Scientist: The site on this LytTR family transcriptional regulator from Eubacteriales mixes aromatic and aliphatic side chains on its strands with charged ones, many of them acidic. How does a small helical binder cover the greasy parts while accommodating the charges?

The target is: MKLRIEKGTEYTETEIIIHCLEVDERLNSLIAQIRMYDLTIPVKKEGRNYVLSTDSLYYFESVEEKTFAYQKAEVYECSLRLYELEERLAGTAFTRVGKACVLNTAVVEGVRPMLGGRLEALLENGERIVVSRHYVPAFKMKFGLGEREDV

The starting minibinder is: GEEEEERFLARLEKYLRERGMEESDVRLTVKLYRKARERGALRRFPKVIKILFSSRDFEEVEEFLEQ

A model of the two together, with the target as the first chain:
């Protein structure tokens, strides 16, 4: 594998281009690491500032104009609004599931239908998140192939 | 079940009002408790409340919940 780095003041943001015959398992692992490097979220807890890797985050929720970032058991305050989080997390497993909630579909263990065309998503920590009707199509796309027949 | 929970929440509301908490904050606290219950997330509810009211440090909510 060859690595080429081009540096210059004309580059206003860093770009990574991978030329390959095929994306194999080894290259997929490298791409995942690159994505994790770029995908950190600034948060606050008890007066301290942290930078969290998004792979540890379960969901974000807006409550009274404050954004909360939820890990498996921990909760942080996040200064980013949900639309900013959607932009930053574009191309990841995160998707909007309600007016006030952005969920990491990678931590969803299973889903079940609910009344009104909604879904209930069971998370790996035992929590349950409702996917509102409007957001169900996008959620199914991200959650993956196992859901095309369950509804 | 839900009747027992509603009595618990009524006691929580009364407790918080007696401690001088504003009505809008009392209603928000109860709303967030119900949401956490529905999600199976009550274990982290005190942390959420602490963050929301961090400038005031409402230990009263934590104290009530531990009873």
């Amino acid at each position: 594998m060859k690595l080429r780095i081009e540096k210059g003041t004309e580059y206003t943001e860093t770009e990574i281009i991978i030329h390959c015959l095929e994306v194999d398992e080894r290259l997929n692992s490298l791409i995942a690491q690159i994505r994790m490097y770029d995908l950190t979220i600034p948060v606050k807890k008890e007066g301290r500032n942290y930078v969290l890797s998004t792979d540890s985050l379960y969901y974000f929720e807006s409550v009274e104009e404050k954004t909360f970032a939820y890990q498996k058991a921990e909760v942080y305050e996040c200064s980013l609004r949900l639309y900013e989080l959607e932009e930053r997390l574009a191309g990841t497993a995160f998707t909007r599931v309600g007016k006030a909630c952005v969920l990491n579909t990678a931590v969803v263990e299973g889903v079940r239908p609910m009344l009104g065309g909604r879904l209930e998503a069971l998370l790996e920590n035992g929590e349950r998140i409702v996917v509102s009707r409007h957001y169900v199509p996008a959620f199914k796309m991200k959650f993956g192939l196992g859901e095309r027949e369950d509804v | 079940g839900e009747e027992e929970e509603e009595r618990f929440l009524a006691r929580l509301e009364k407790y918080l009002r007696e401690r001088g908490m504003e009505e809008s904050d009392v209603r928000l606290t109860v709303k967030l408790y119900r949401k956490a219950r529905e999600r199976g997330a009550l274990r982290r509810f005190p942390k959420v409340i602490k963050i929301l009211f961090s400038s005031r440090d409402f230990e009263e909510v934590e104290e009530f919940l531990e009873q």

Colleague: We can compare each mutant with the template, meaning the best design so far. All structures and binding effects here are computed, not measured, and may be mistaken.

Scientist: What is the expected affinity change for V48I, in the binder's third helix?

Colleague: None to speak of, so the template stays. Valine rests against target F68, Y70 and V75. Isoleucine keeps Y70 and V75 but loses F68, while binder L28 picks up F68 and binder K50 reaches target E46. These changes may offset one another.

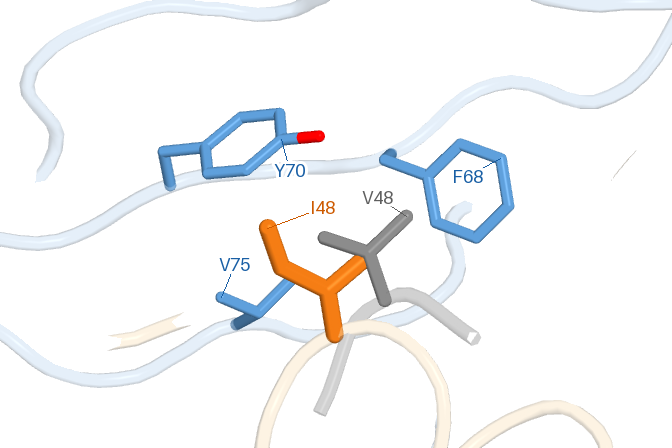
V48I beside target F68, Y70 and V75, with the old side chain gray, the new one orange and target residues blue. Throughout, dashed lines are the polar contacts of just the one model drawn; the text counts only contacts that most of the models share.

Scientist: Would L32F, in the second helix, tighten or loosen the grip on the target?

Colleague: Loosen it, by prediction. Leucine lies against target V63, whereas the phenylalanine mutant cannot be placed reliably. The ring may be too bulky there.

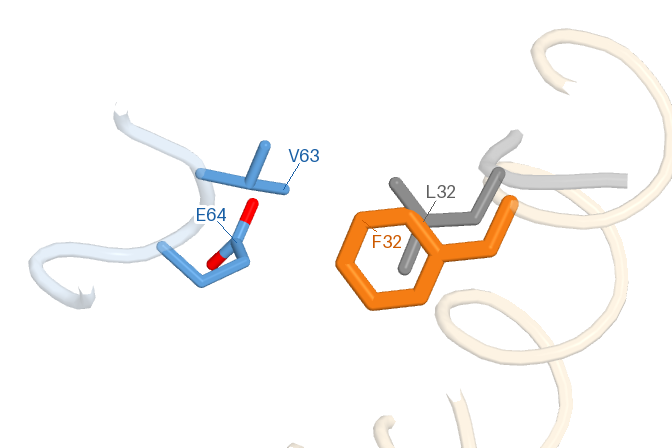
L32F with target V63 and E64.

Scientist: Rate L52K: helps, hurts, or neutral?

Colleague: It hurts predicted binding. This third-helix leucine contacts target K66 and F68, and with lysine no dependable binding arrangement emerges. Lysine probably suits the aromatic ring less well, and it brings a like charge toward K66.

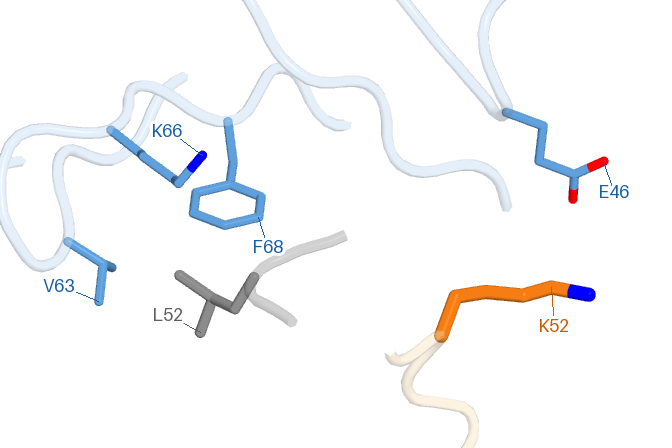
L52K laid onto the template's pose, with target E46, V63, K66 and F68.

Scientist: What should A41P do to affinity?

Colleague: A decrease is predicted. Alanine, in the third helix, sits against target E127, and the mutant's placement is uncertain. Proline restricts the backbone and lacks an amide hydrogen, which could disturb that close approach.

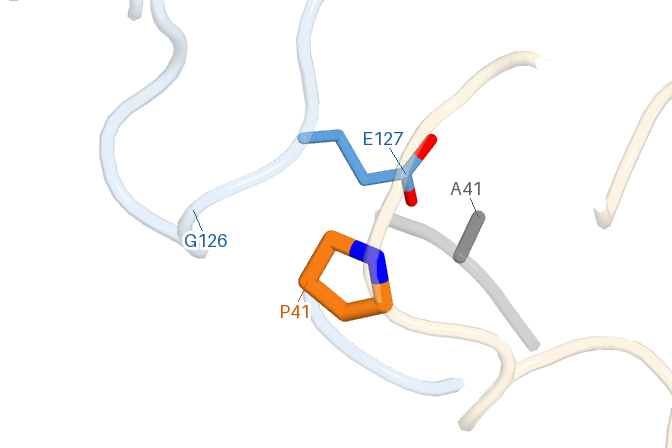
A41P with target G126 and E127.

Scientist: Does L28D make for a tighter or a looser hold?

Colleague: Looser, as modelled. From the second helix, leucine leans on target E64. The aspartate mutant finds no convincing fit, plausibly because it gives up nonpolar surface and sets one acid beside another.

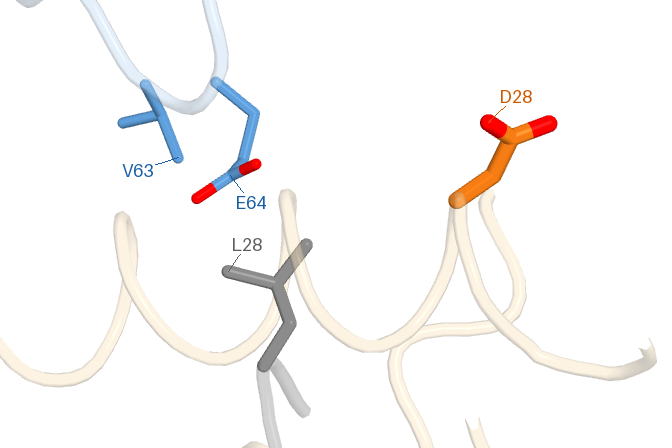
L28D laid onto the template's pose, with target V63 and E64.

Scientist: Is E38R helpful, harmful or neutral?

Colleague: Helpful, in the prediction, and this mutant becomes the template. The second-helix glutamate only grazes target R128, while the arginine mutant makes a backbone hydrogen bond to it. Removing negative charge may also suit this acid-rich site.

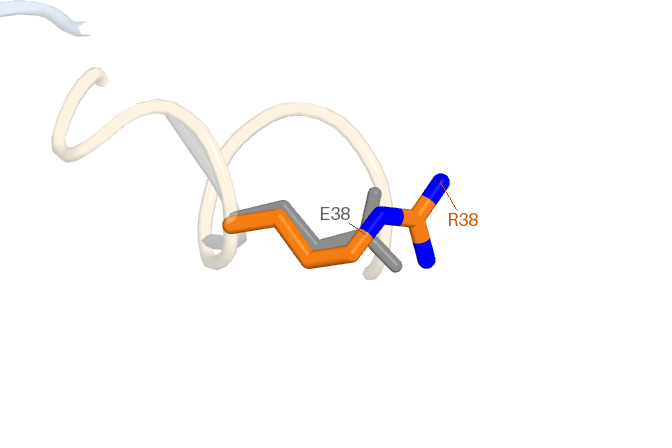
E38R, with no target residue near enough to draw.

Scientist: What affinity change is expected from R44K?

Colleague: An increase, so it joins E38R in the template. In the third helix, arginine contacts target Y70, A73 and V75, hydrogen-bonds to the backbone from Q71 through E74, and forms a salt bridge with E127. Lysine keeps the packing, the bridge and the Q71 bond, and also lies against E127. Its slimmer tip may fit better, despite the lost hydrogen bonds.

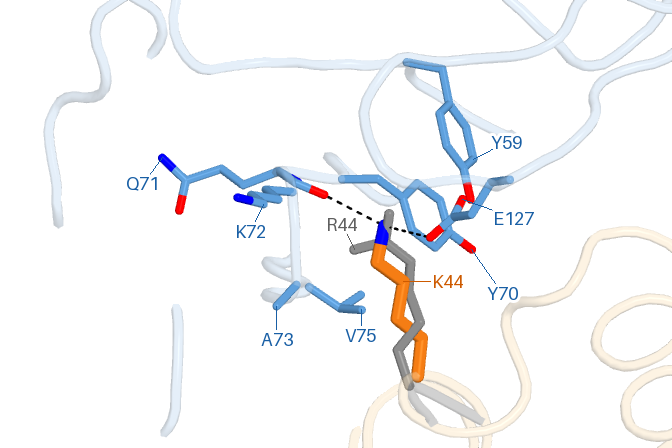
R44K with target Y59, Y70, Q71, K72, A73, V75 and E127.

Scientist: Would K47P strengthen or weaken the grip?

Colleague: It is predicted to weaken it greatly. This third-helix lysine bonds to the backbone of target A73, pairs with E74 and touches V75. Proline holds no lasting contact, the binder shifts, and binder V48 loses target V75. Proline can distort a helix, and the shift may matter more than any particular lost contact.

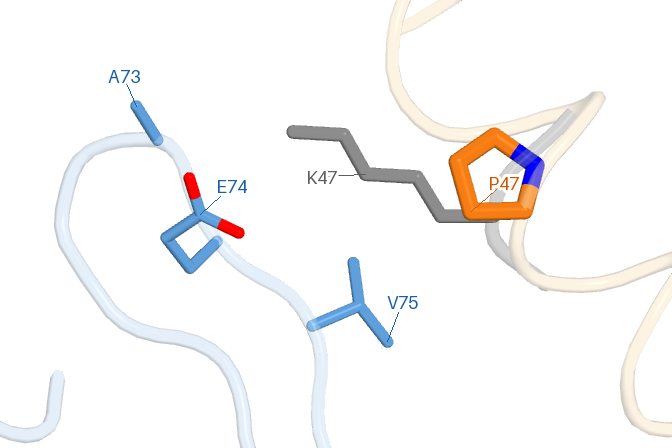
K47P with target A73, E74 and V75.

Scientist: How does D25K rate?

Colleague: It helps computed binding and is carried forward. Neither residue at this second-helix position makes a persistent target contact, so contacts don't explain the gain. A more favorable overall charge is one possibility.

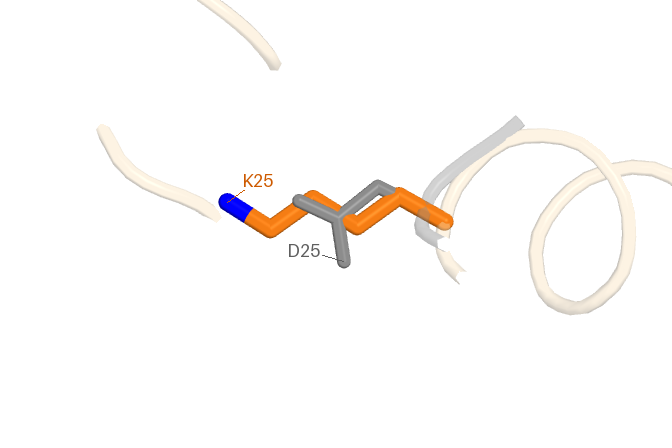
D25K, with no target residue within drawing range.

Scientist: What is the expected effect of E5L on affinity?

Colleague: Essentially none, and the template keeps glutamate. The position is in the first helix, where neither side chain steadily engages the target.

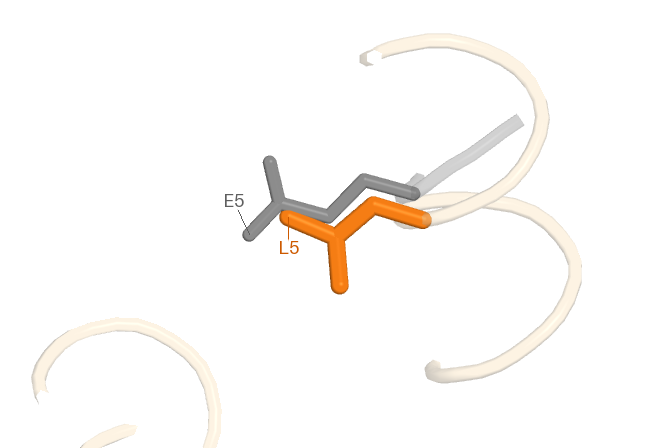
E5L, with no target residue close enough to show.

Scientist: Would R39W tighten or loosen binding?

Colleague: Loosen it, the prediction says. This second-helix arginine forms a salt bridge with target E61, rests on I129 and shares a backbone-to-backbone hydrogen bond with R128. Tryptophan keeps that bond but lies against target E120, R128 and V130 instead. The new packing apparently cannot make up for losing E61 and I129.

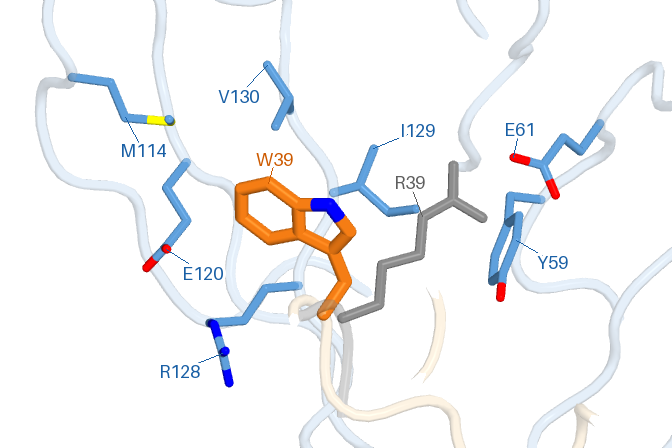
R39W with target Y59, E61, M114, E120, R128, I129 and V130.

Scientist: Does R37Y help, hurt or make no difference?

Colleague: It makes little predicted difference and is not kept. Both side chains merely brush target R128 from the second helix. Binder R39 gains contact with target Y59, without evident benefit.

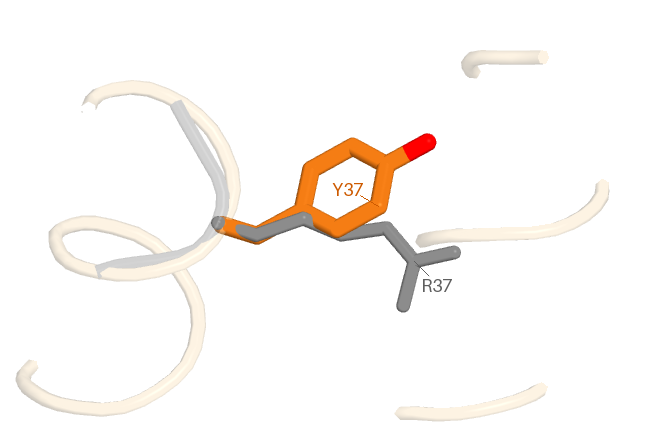
R37Y, with no target residue near enough to draw.

Scientist: How is affinity expected to change with K44Q?

Colleague: A large decrease is predicted. In the template, lysine touches target Y70, A73, V75 and E127, bonds to the Q71 and K72 backbone, and pairs with E127's charge. Glutamine retains only V75. Binder V48 also loses target V75, though binder L52 gains target K66. Since arginine and lysine both engage this loop, a long, positive side chain seems to be the anchor.

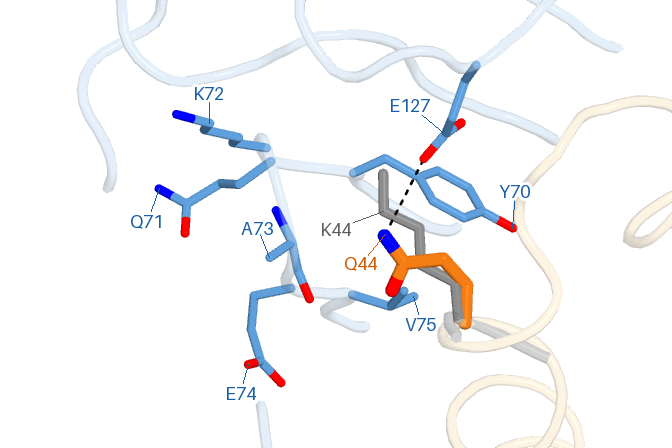
K44Q with target Y70, Q71, K72, A73, E74, V75 and E127.

Scientist: On the present template, would K47P tighten or loosen the grip?

Colleague: Likely neither, as modelled, and lysine stays. Proline gives up target A73 and E74 but this time touches V75. Binder V48 again loses V75, while binder R43 gains A73. The template differs from the earlier one only by D25K, so the cost of this replacement seems to depend on context, though the contacts don't show how position 25 could cushion it.

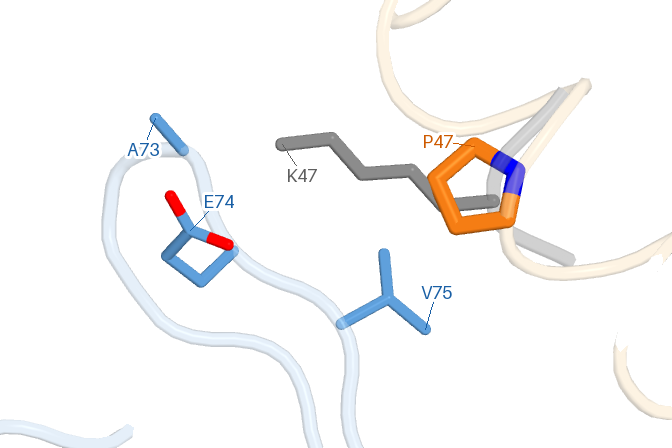
K47P on the template carrying D25K, with target A73, E74 and V75.

Scientist: Rate R39Y: helps, hurts, or neutral?

Colleague: It hurts modelled binding. Tyrosine preserves the backbone bond with target R128 and settles against R128 and V130, but the E61 salt bridge and I129 contact disappear. Tryptophan loses the same partners, which suggests that arginine's charge and reach matter more than aromatic surface.

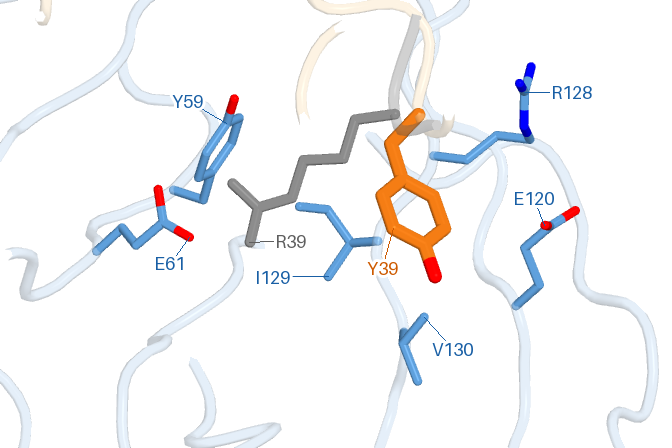
R39Y with target Y59, E61, E120, R128, I129 and V130.

Scientist: What is the predicted affinity change for L28K?

Colleague: A decrease. Lysine keeps leucine's contact with target E64 and adds a salt bridge to it, but binder L32 loses target V63. With aspartate also unfavorable, this position appears to prefer a nonpolar side chain to either charge.

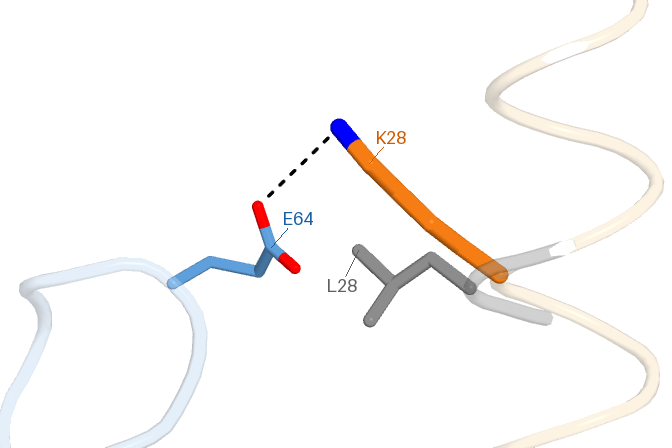
L28K with target E64.

Scientist: Would V26A firm up or relax the hold?

Colleague: Probably neither, by prediction, so valine remains. Neither residue at this second-helix position stays in touch with the target, and trimming the side chain seems to cost little.

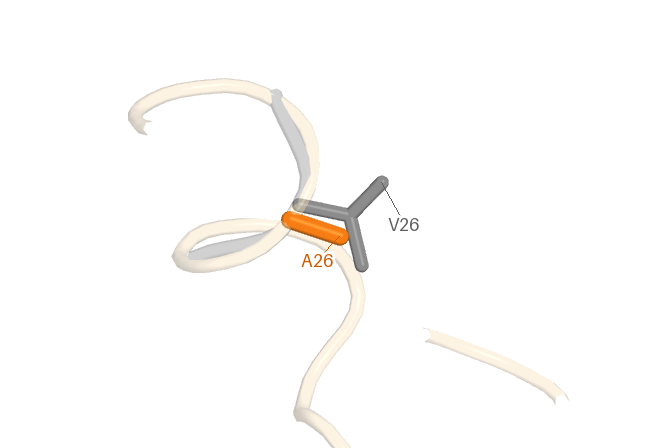
V26A, with no target residue close enough to show.

Scientist: Is L52Y a help, a hindrance or neutral?

Colleague: A large hindrance to predicted binding. The template's leucine touches just target F68. Tyrosine contacts target V63, E64, K66 and F68 and hydrogen-bonds to the V63 backbone, while binder K31 gains a salt bridge with E64. Those added contacts don't explain the drop. Taken with L52K, it suggests that a moderately sized aliphatic side chain fits best.

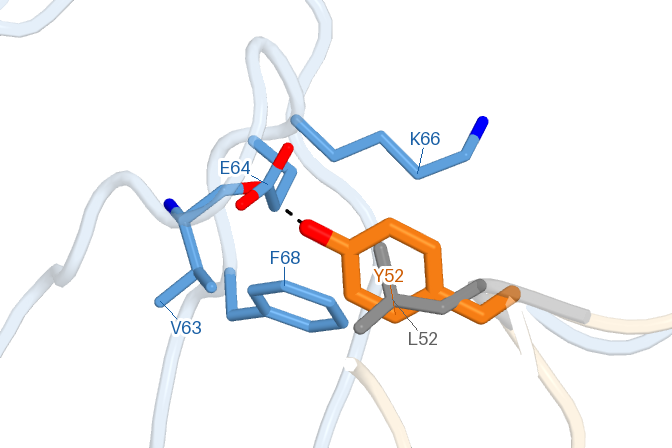
L52Y with target V63, E64, K66 and F68.

Scientist: Which design comes out best overall?

Colleague: The one carrying D25K, E38R and R44K. It is predicted to bind far better than the starting design, and its interface is modelled with confidence.

Its sequence is: GEEEEERFLARLEKYLRERGMEESKVRLTVKLYRKARRRGALRKFPKVIKILFSSRDFEEVEEFLEQ

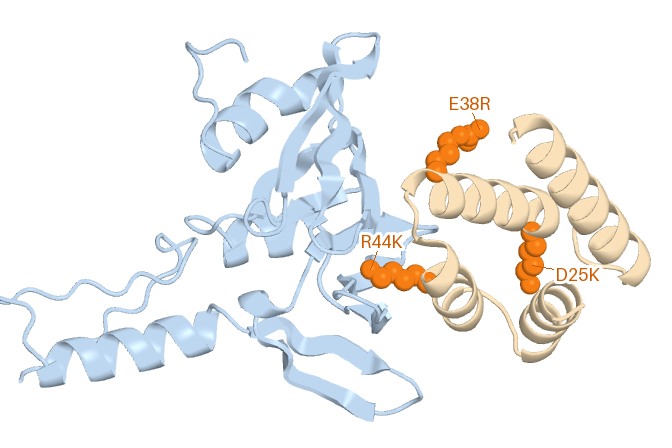
The whole final complex, with the target pale blue, the binder pale orange and the side chains of D25K, E38R and R44K as orange spheres.

Scientist: So what does this target want from a binder?

Colleague: The predictions favor aliphatic packing flanked by long, positive side chains. Binder V48, I51 and L52 gather around target F68, while binder L28 and L32 cover target E64 and V63. Position 48 accepts valine or isoleucine, and leucine beats every alternative tried at 28, 32 and 52.

Among the binder's charged positions, they favor arginine at 39, pairing with target E61, and lysine at 44, pairing with target E127 and bonding to the nearby loop backbone. Arginine at 38 and lysine at 25 are preferred to the original acids, the latter without steady contact. Binder K35, K47 and K50 add salt bridges to target E61, E74 and E46, respectively, although 35 and 50 are untested and the need for K47 varies with the template.

The predictions argue against aromatic rings at binder positions 32, 39 and 52, either charge at 28, lysine at 52, glutamine at 44 and proline at 41, and they make proline at 47 a risk. Extra contacts alone are no reason to keep a replacement, especially when established ones are lost in exchange.